# Mutating a minibinder against an Actinomycetes antitoxin-domain protein

The target was an antitoxin Xre/MbcA/ParS-like toxin-binding domain-containing protein from Actinomycetes.

Target sequence: MTTLAPEDPQRRQEEQAANLLKDLFGSKIDALVRGGVKVSVITKPETVIQDIVDRLGVTKSPWADIVGPCYTSGSLQRELGVERGAVSRAVKEFRALRLPTADGRNLYPAFQVRNRQLVPGLKEVLTVLQSGIDDPWTWAQWLNTPLADENGEDQPRAIDLLANGDLETVLVEARHDAAAWAA

Starting minibinder: EELVRLDSGPADAPAEATEEDREEFARLMEEFKSEGSKKKILKLVEKYLLQNADKDSYRRLLVLVYEEFASR

A model of the two together, with the target as the first chain:
């Protein structure tokens, strides 16, 4: 999704379209209530709204495709079968990757989990990347972006190489890129 | 376990791509134009950007690569 500048005519058009949708949606809800529908049975309205947004089929954020599906803190804890607090410790120790989002959530890319375990070698790689840039979103994109060969053919992602035990190949690339970022 | 899709990006969201960013992206697409298919060109541009972008522009430029790849 492309963010438009405030003075851009396209931004004004998008704001107007969004306001129209909000108004029409509100009018439909009002009509349902006037007609006797018990909207209060919706106990998790955030989930309902998310389902509606998903069904609109519009591009939401390029980061959804860049990073892929994610766990929440609770679902990651259950997936790994670990005690309360273990996920937070893994993040602090660079064994897991956490993404703080603009909508106030902490999400954990699913690509770092294999066979109900965090991929080995994450600590080594994330420590190297952190020396170049201290930004978990950059680390997520880096891990999930296929490494190109000299011909530009599809290659395994760095996270796939890690999961297959090829730590040294990933570290060579991580050191090169982190050094470039630090320059 | 239940998985969710990202609805938004970084909490400290970068600024939109600048005119300079878009010019650099266009230059790279043209520089690699002879390498073959659009997919191959974009993979080469991704690799180049991962290795050469400064810290301030890195995320903006890679988002441009991704958007162009998705545009088909």

Nothing here was measured; every structure and every effect on binding was predicted.

## Candidate 1: R5I

R5, in the binder's N-terminal loop, lay against target A64 and formed a salt bridge with D65, close to the like-charged K60. R5I was expected to leave affinity intact, so the starting design remained the template. The isoleucine touched target P69 instead; losing an attraction and a repulsion together may have evened out.

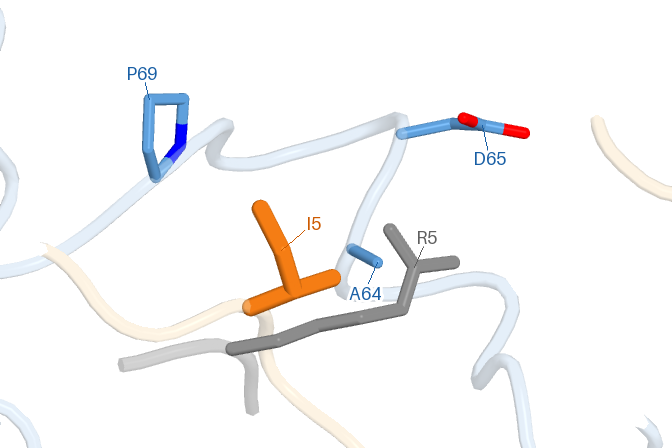
R5I, with the old side chain gray, the new one orange, and target A64, D65 and P69 blue. In every panel, a dashed line is a polar contact in that particular model; the description keeps to bonds found in a majority of the models.

## Candidate 2: R5N/Y66R

This pair replaced R5 again, along with Y66 in helix 3, which hydrogen-bonded to target D65 and rested on I66. As a result of R5N/Y66R, predicted affinity held, and the template stayed. N5 only grazed the target and R66 kept just the I66 contact, suggesting that neither bond to D65 was essential.

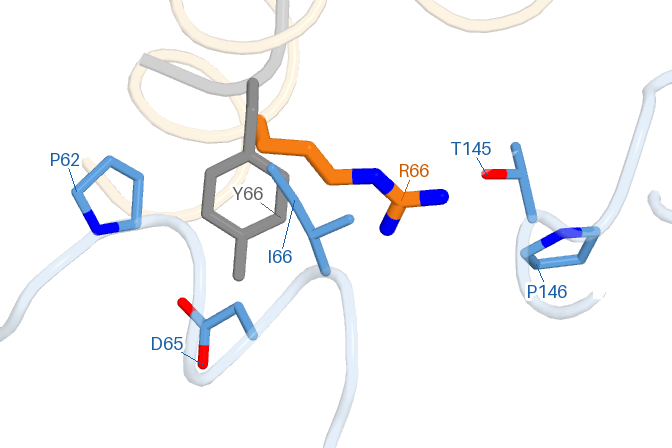
Y66R beside target P62, D65 and I66.

## Candidate 3: S8A

Loop residue S8 hydrogen-bonded to both the side chain and backbone of target D103. Under S8A, modelled binding was essentially unaffected, and serine was retained. Alanine sat against target A102 and D103, so simple packing apparently sufficed.

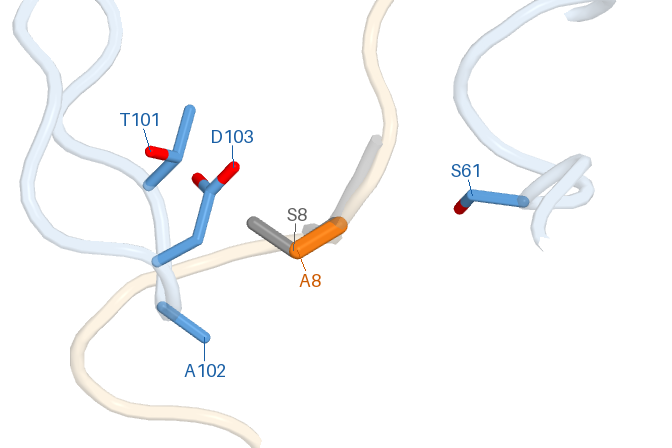
S8A with target A102 and D103.

## Candidate 4: D7L/P10I

In the same loop, D7 hydrogen-bonded to target Q50 near the like-charged D103, while P10 lay against target W63 and W137. When D7L/P10I was introduced into the template, predicted binding was greatly weakened. No reliable pose emerged, and the two mutations' effects could not be separated.

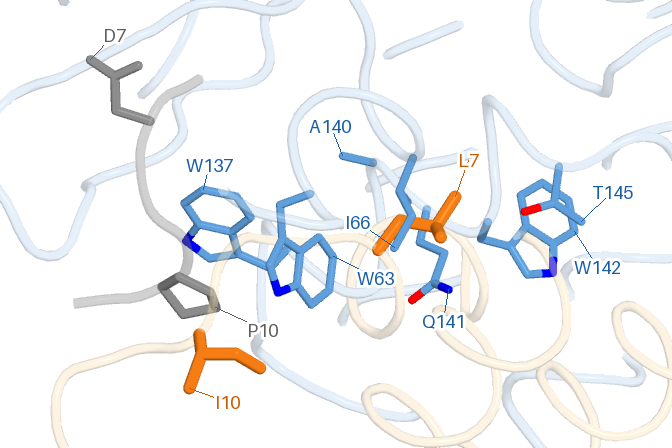
D7L/P10I laid onto the template's pose, with target W63, W137 and Q141.

## Candidate 5: L6M/K55I

L6 occupied a hydrophobic patch of target W63, A64, V67, C70, L107 and W137. K55, in the loop before helix 3, touched target I133 and bonded to the G132 backbone. For L6M/K55I, computed binding stayed put, and neither mutation was kept. Methionine reached most of the patch and I55 still met I133, which probably explained the tolerance.

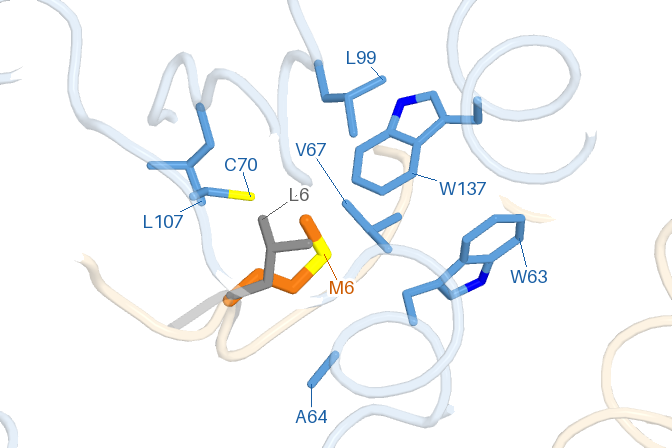
L6M among target W63, V67, L107 and W137.

## Candidate 6: P10L

Here the proline against target W63 and W137 was replaced alone. Introduced into this binder, P10L was a predicted setback for binding. The binder could not be placed with confidence. Proline restricts the backbone and stacks well on aromatic rings, and leucine may have sacrificed both advantages.

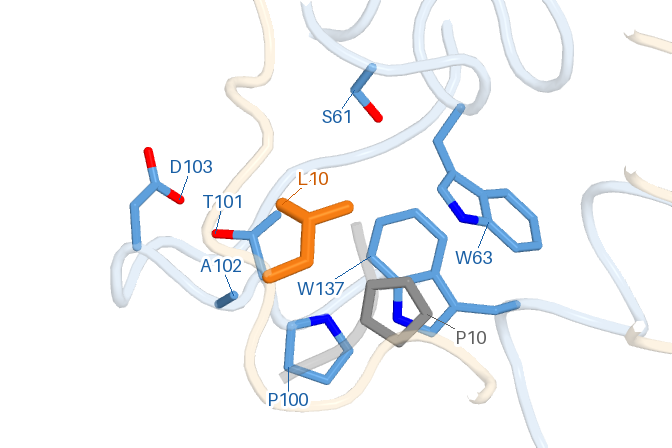
P10L laid onto the template's pose, near target W63 and W137.

## Candidate 7: D7S/L42V

D7 sat near the acidic target D103, whereas L42 in helix 2 made no lasting target contact. D7S/L42V was expected to raise affinity and became the template. S7 touched target T59 and hydrogen-bonded to D103, while V42 stayed off the interface. Trading charge repulsion for a hydrogen bond was a plausible cause, although neither mutation was tested alone.

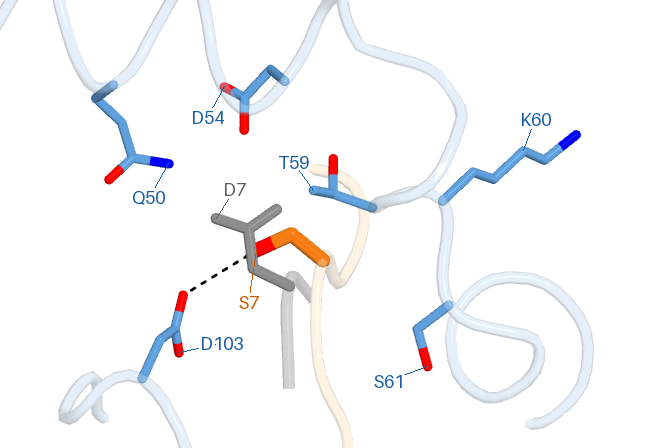
D7S with target Q50, T59 and D103.

## Candidate 8: D54L

Binder D54, in the loop before helix 3, rested on target I133 and W181. As a result of D54L, predicted affinity decreased. Despite those hydrophobic neighbours, leucine found no stable contact. Aspartate often supports turns, so it may have been holding this loop in shape.

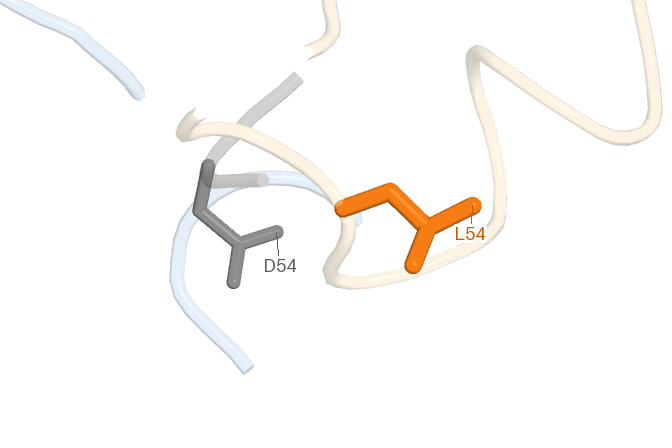
D54L with the old binder laid onto the new pose and no target residue close enough to draw.

## Candidate 9: S7L

The recently installed S7 contacted target T59 and D103. Under S7L, modelled binding was far worse, with no trustworthy pose. A bulky nonpolar side chain probably suited this polar site poorly, which would also fit the result for D7L/P10I.

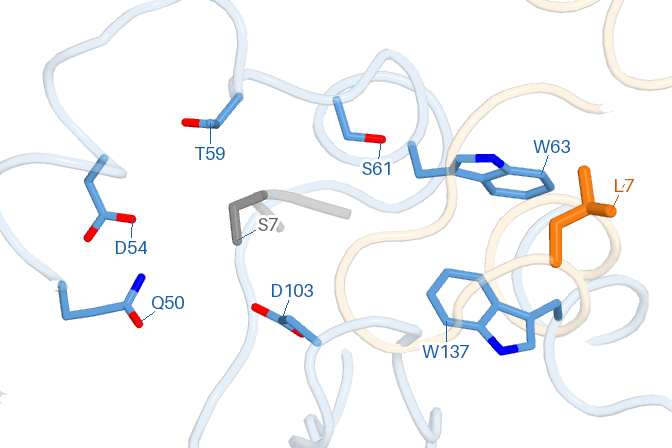
S7L laid onto the template's pose, near target Q50, D54, T59 and D103.

## Candidate 10: E1Y

At the binder's N-terminus, E1 lay against target Y71 and E79 and formed a salt bridge with R78. When E1Y was introduced into the template, predicted binding was weakened. Tyrosine kept only the E79 contact, and binder S7 and S8 lost hydrogen bonds to target D103. The missing salt bridge may have loosened the loop.

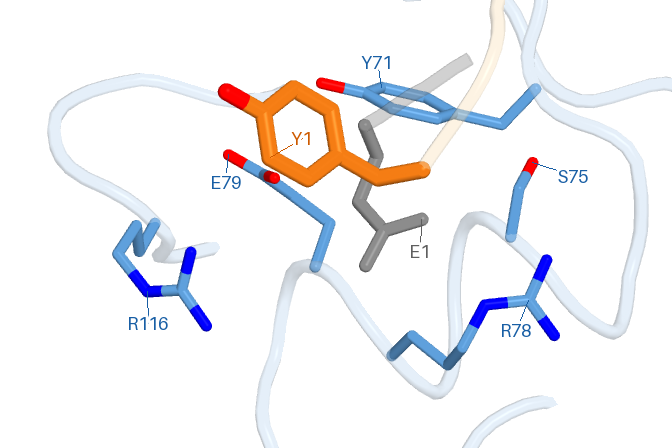
E1Y beside target Y71, R78 and E79.

## Candidate 11: P10W

This mutation put a large aromatic ring where P10 met target W63 and W137. For P10W, computed binding went down sharply. No dependable pose was found, but as with leucine, added bulk and lost backbone restraint were likely causes.

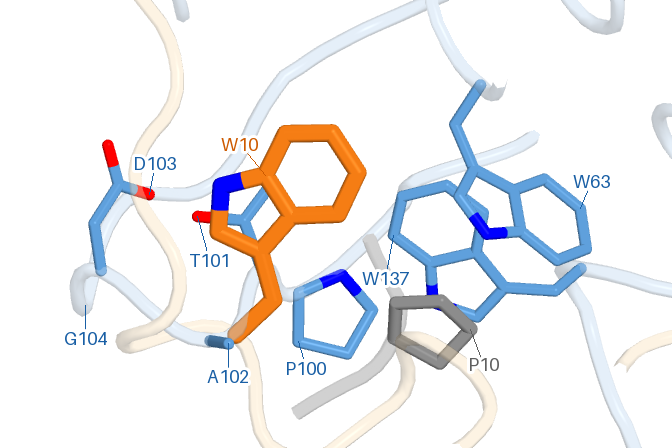
P10W laid onto the template's pose, with target W63, A102 and W137.

## Candidate 12: E46Y

E46 in helix 2 touched only target T145. Introduced into this binder, E46Y was a predicted improvement for binding and was carried forward. Tyrosine hydrogen-bonded to target Q141 and lay across T145 and L147, while binder Y58 gained contacts with target I133 and W181 as other residues lost theirs with W181. A ring with a polar tip seemed to suit this mixed surface.

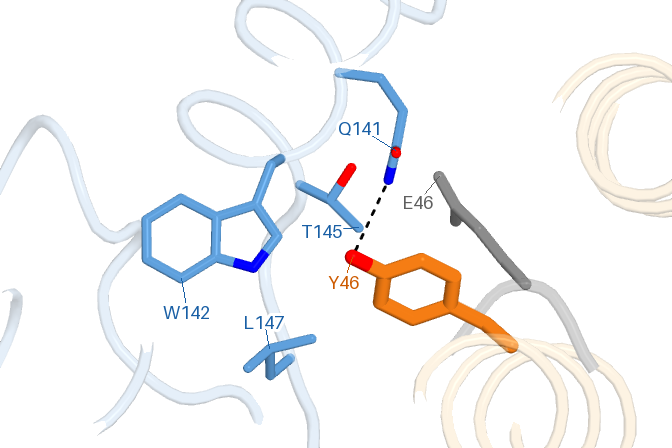
E46Y with target Q141, T145 and L147.

## Candidate 13: P10A/K43R

P10 lay on the target's tryptophan pair, and K43 in helix 2 touched target A148 and formed a salt bridge with D154. P10A/K43R was expected to lower affinity. A10 made a backbone hydrogen bond to target A102 but left the tryptophans, R43 lacked the salt bridge, and binder L6 lost target V67 and C70. Either mutation could have been responsible, though the result matched the other proline replacements.

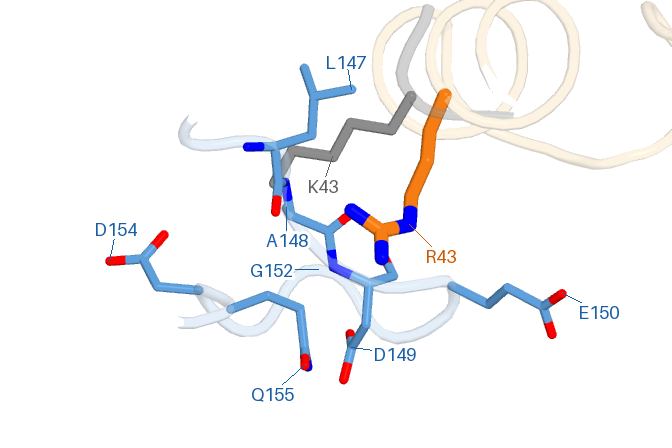
K43R near target A148 and D154.

## Candidate 14: L6I

L6 now contacted target W63, A64, V67, C70 and W137. As a result of L6I, predicted affinity increased, giving a new template. Isoleucine touched the same residues, and binder S8 added a contact with target A102, so the contacts explained little. Its β-branched shape may have fitted the patch better, or steadied the loop more, than leucine or methionine.

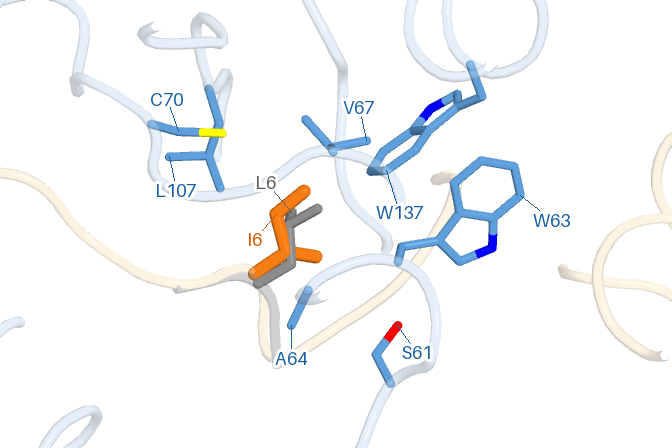
L6I among target W63, A64, V67, C70 and W137.

## Candidate 15: E1D/S8A

E1 was paired with target R78, and S8 rested on target A102 and D103. Under E1D/S8A, modelled binding was about the same, and the template was kept. Aspartate preserved the salt bridge and alanine the packing. Taken with E1Y, this suggested that charge mattered more than length at position 1.

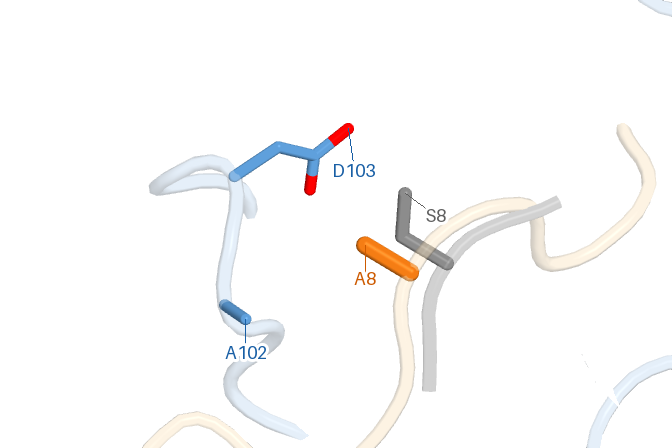
S8A beside target A102 and D103.

## Candidate 16: K43E/L62I

By now K43 only brushed target A148, while L62 in helix 3 lay against target Q141. When K43E/L62I was introduced into the template, predicted binding improved, and both mutations were kept. E43 settled against A148, I62 stayed on Q141, and binder Q51 gained hydrogen bonds to target H176 and D177. A small shift of the helices might have been responsible, but this candidate could not apportion the credit.

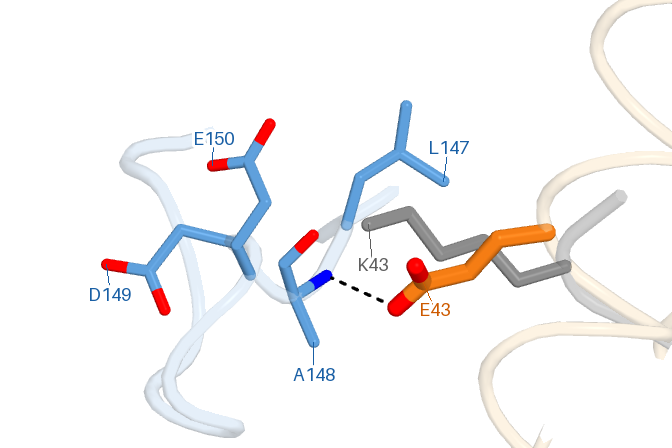
K43E with target L147, A148, D149 and E150.

## Candidate 17: I62L

This mutation returned I62, on target Q141, to leucine while leaving E43 in place. For I62L, computed binding went down steeply. Leucine still touched Q141, but binder Q51 lost its hold on target H176. Isoleucine therefore mattered, at least alongside E43, perhaps by setting how the helices sat on the target.

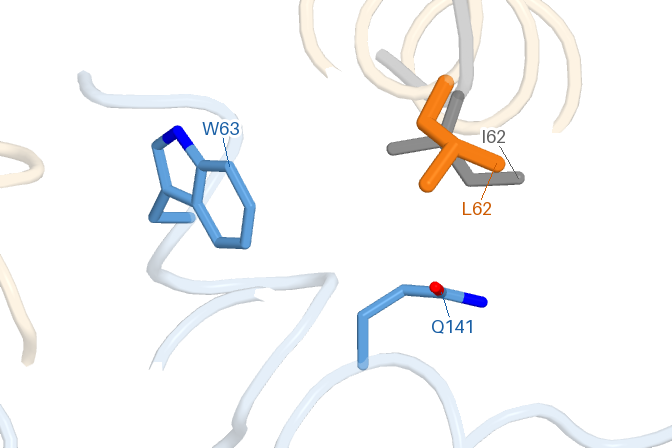
I62L near target W63 and Q141.

## The design with L6I/D7S/L42V/K43E/E46Y/L62I

Candidate 16 was the best overall. It was predicted to bind far better than the starting design, and its interface was modelled with confidence.

Final sequence: EELVRISSGPADAPAEATEEDREEFARLMEEFKSEGSKKKIVELVYKYLLQNADKDSYRRLIVLVYEEFASR

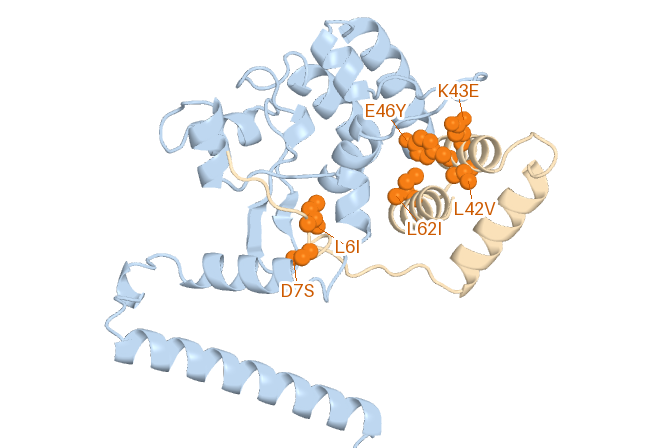
The final complex, with the target pale blue, the binder pale orange, and side chains that differ from the start as orange spheres.

## What this target wanted from a binder

The predictions favored an N-terminal loop fastened by backbone hydrogen bonds from binder V4, G9 and A11 to target C70, A102 and P100, respectively. Along it, they favored an acid at position 1 for target R78, isoleucine at 6 for the hydrophobic patch, and proline at 10 against target W63 and W137. Position 7 did best with a small, neutral, polar serine, which ended up bonded to target Q50 and D54. Positions 5, 8, 55 and 66 tolerated the replacements tried.

On the helices, the predictions favored tyrosine at 46 against target Q141 and T145, and isoleucine at 62 in a design where Q51 reached target H176 and D177. They disfavored replacing P10, removing the charge at 1, and placing leucine at 7 or 54, or at 62 alongside E43. At both 6 and 62, leucine and isoleucine touched the same target residues yet differed in predicted binding, so side-chain shape deserved as much attention as hydrophobicity.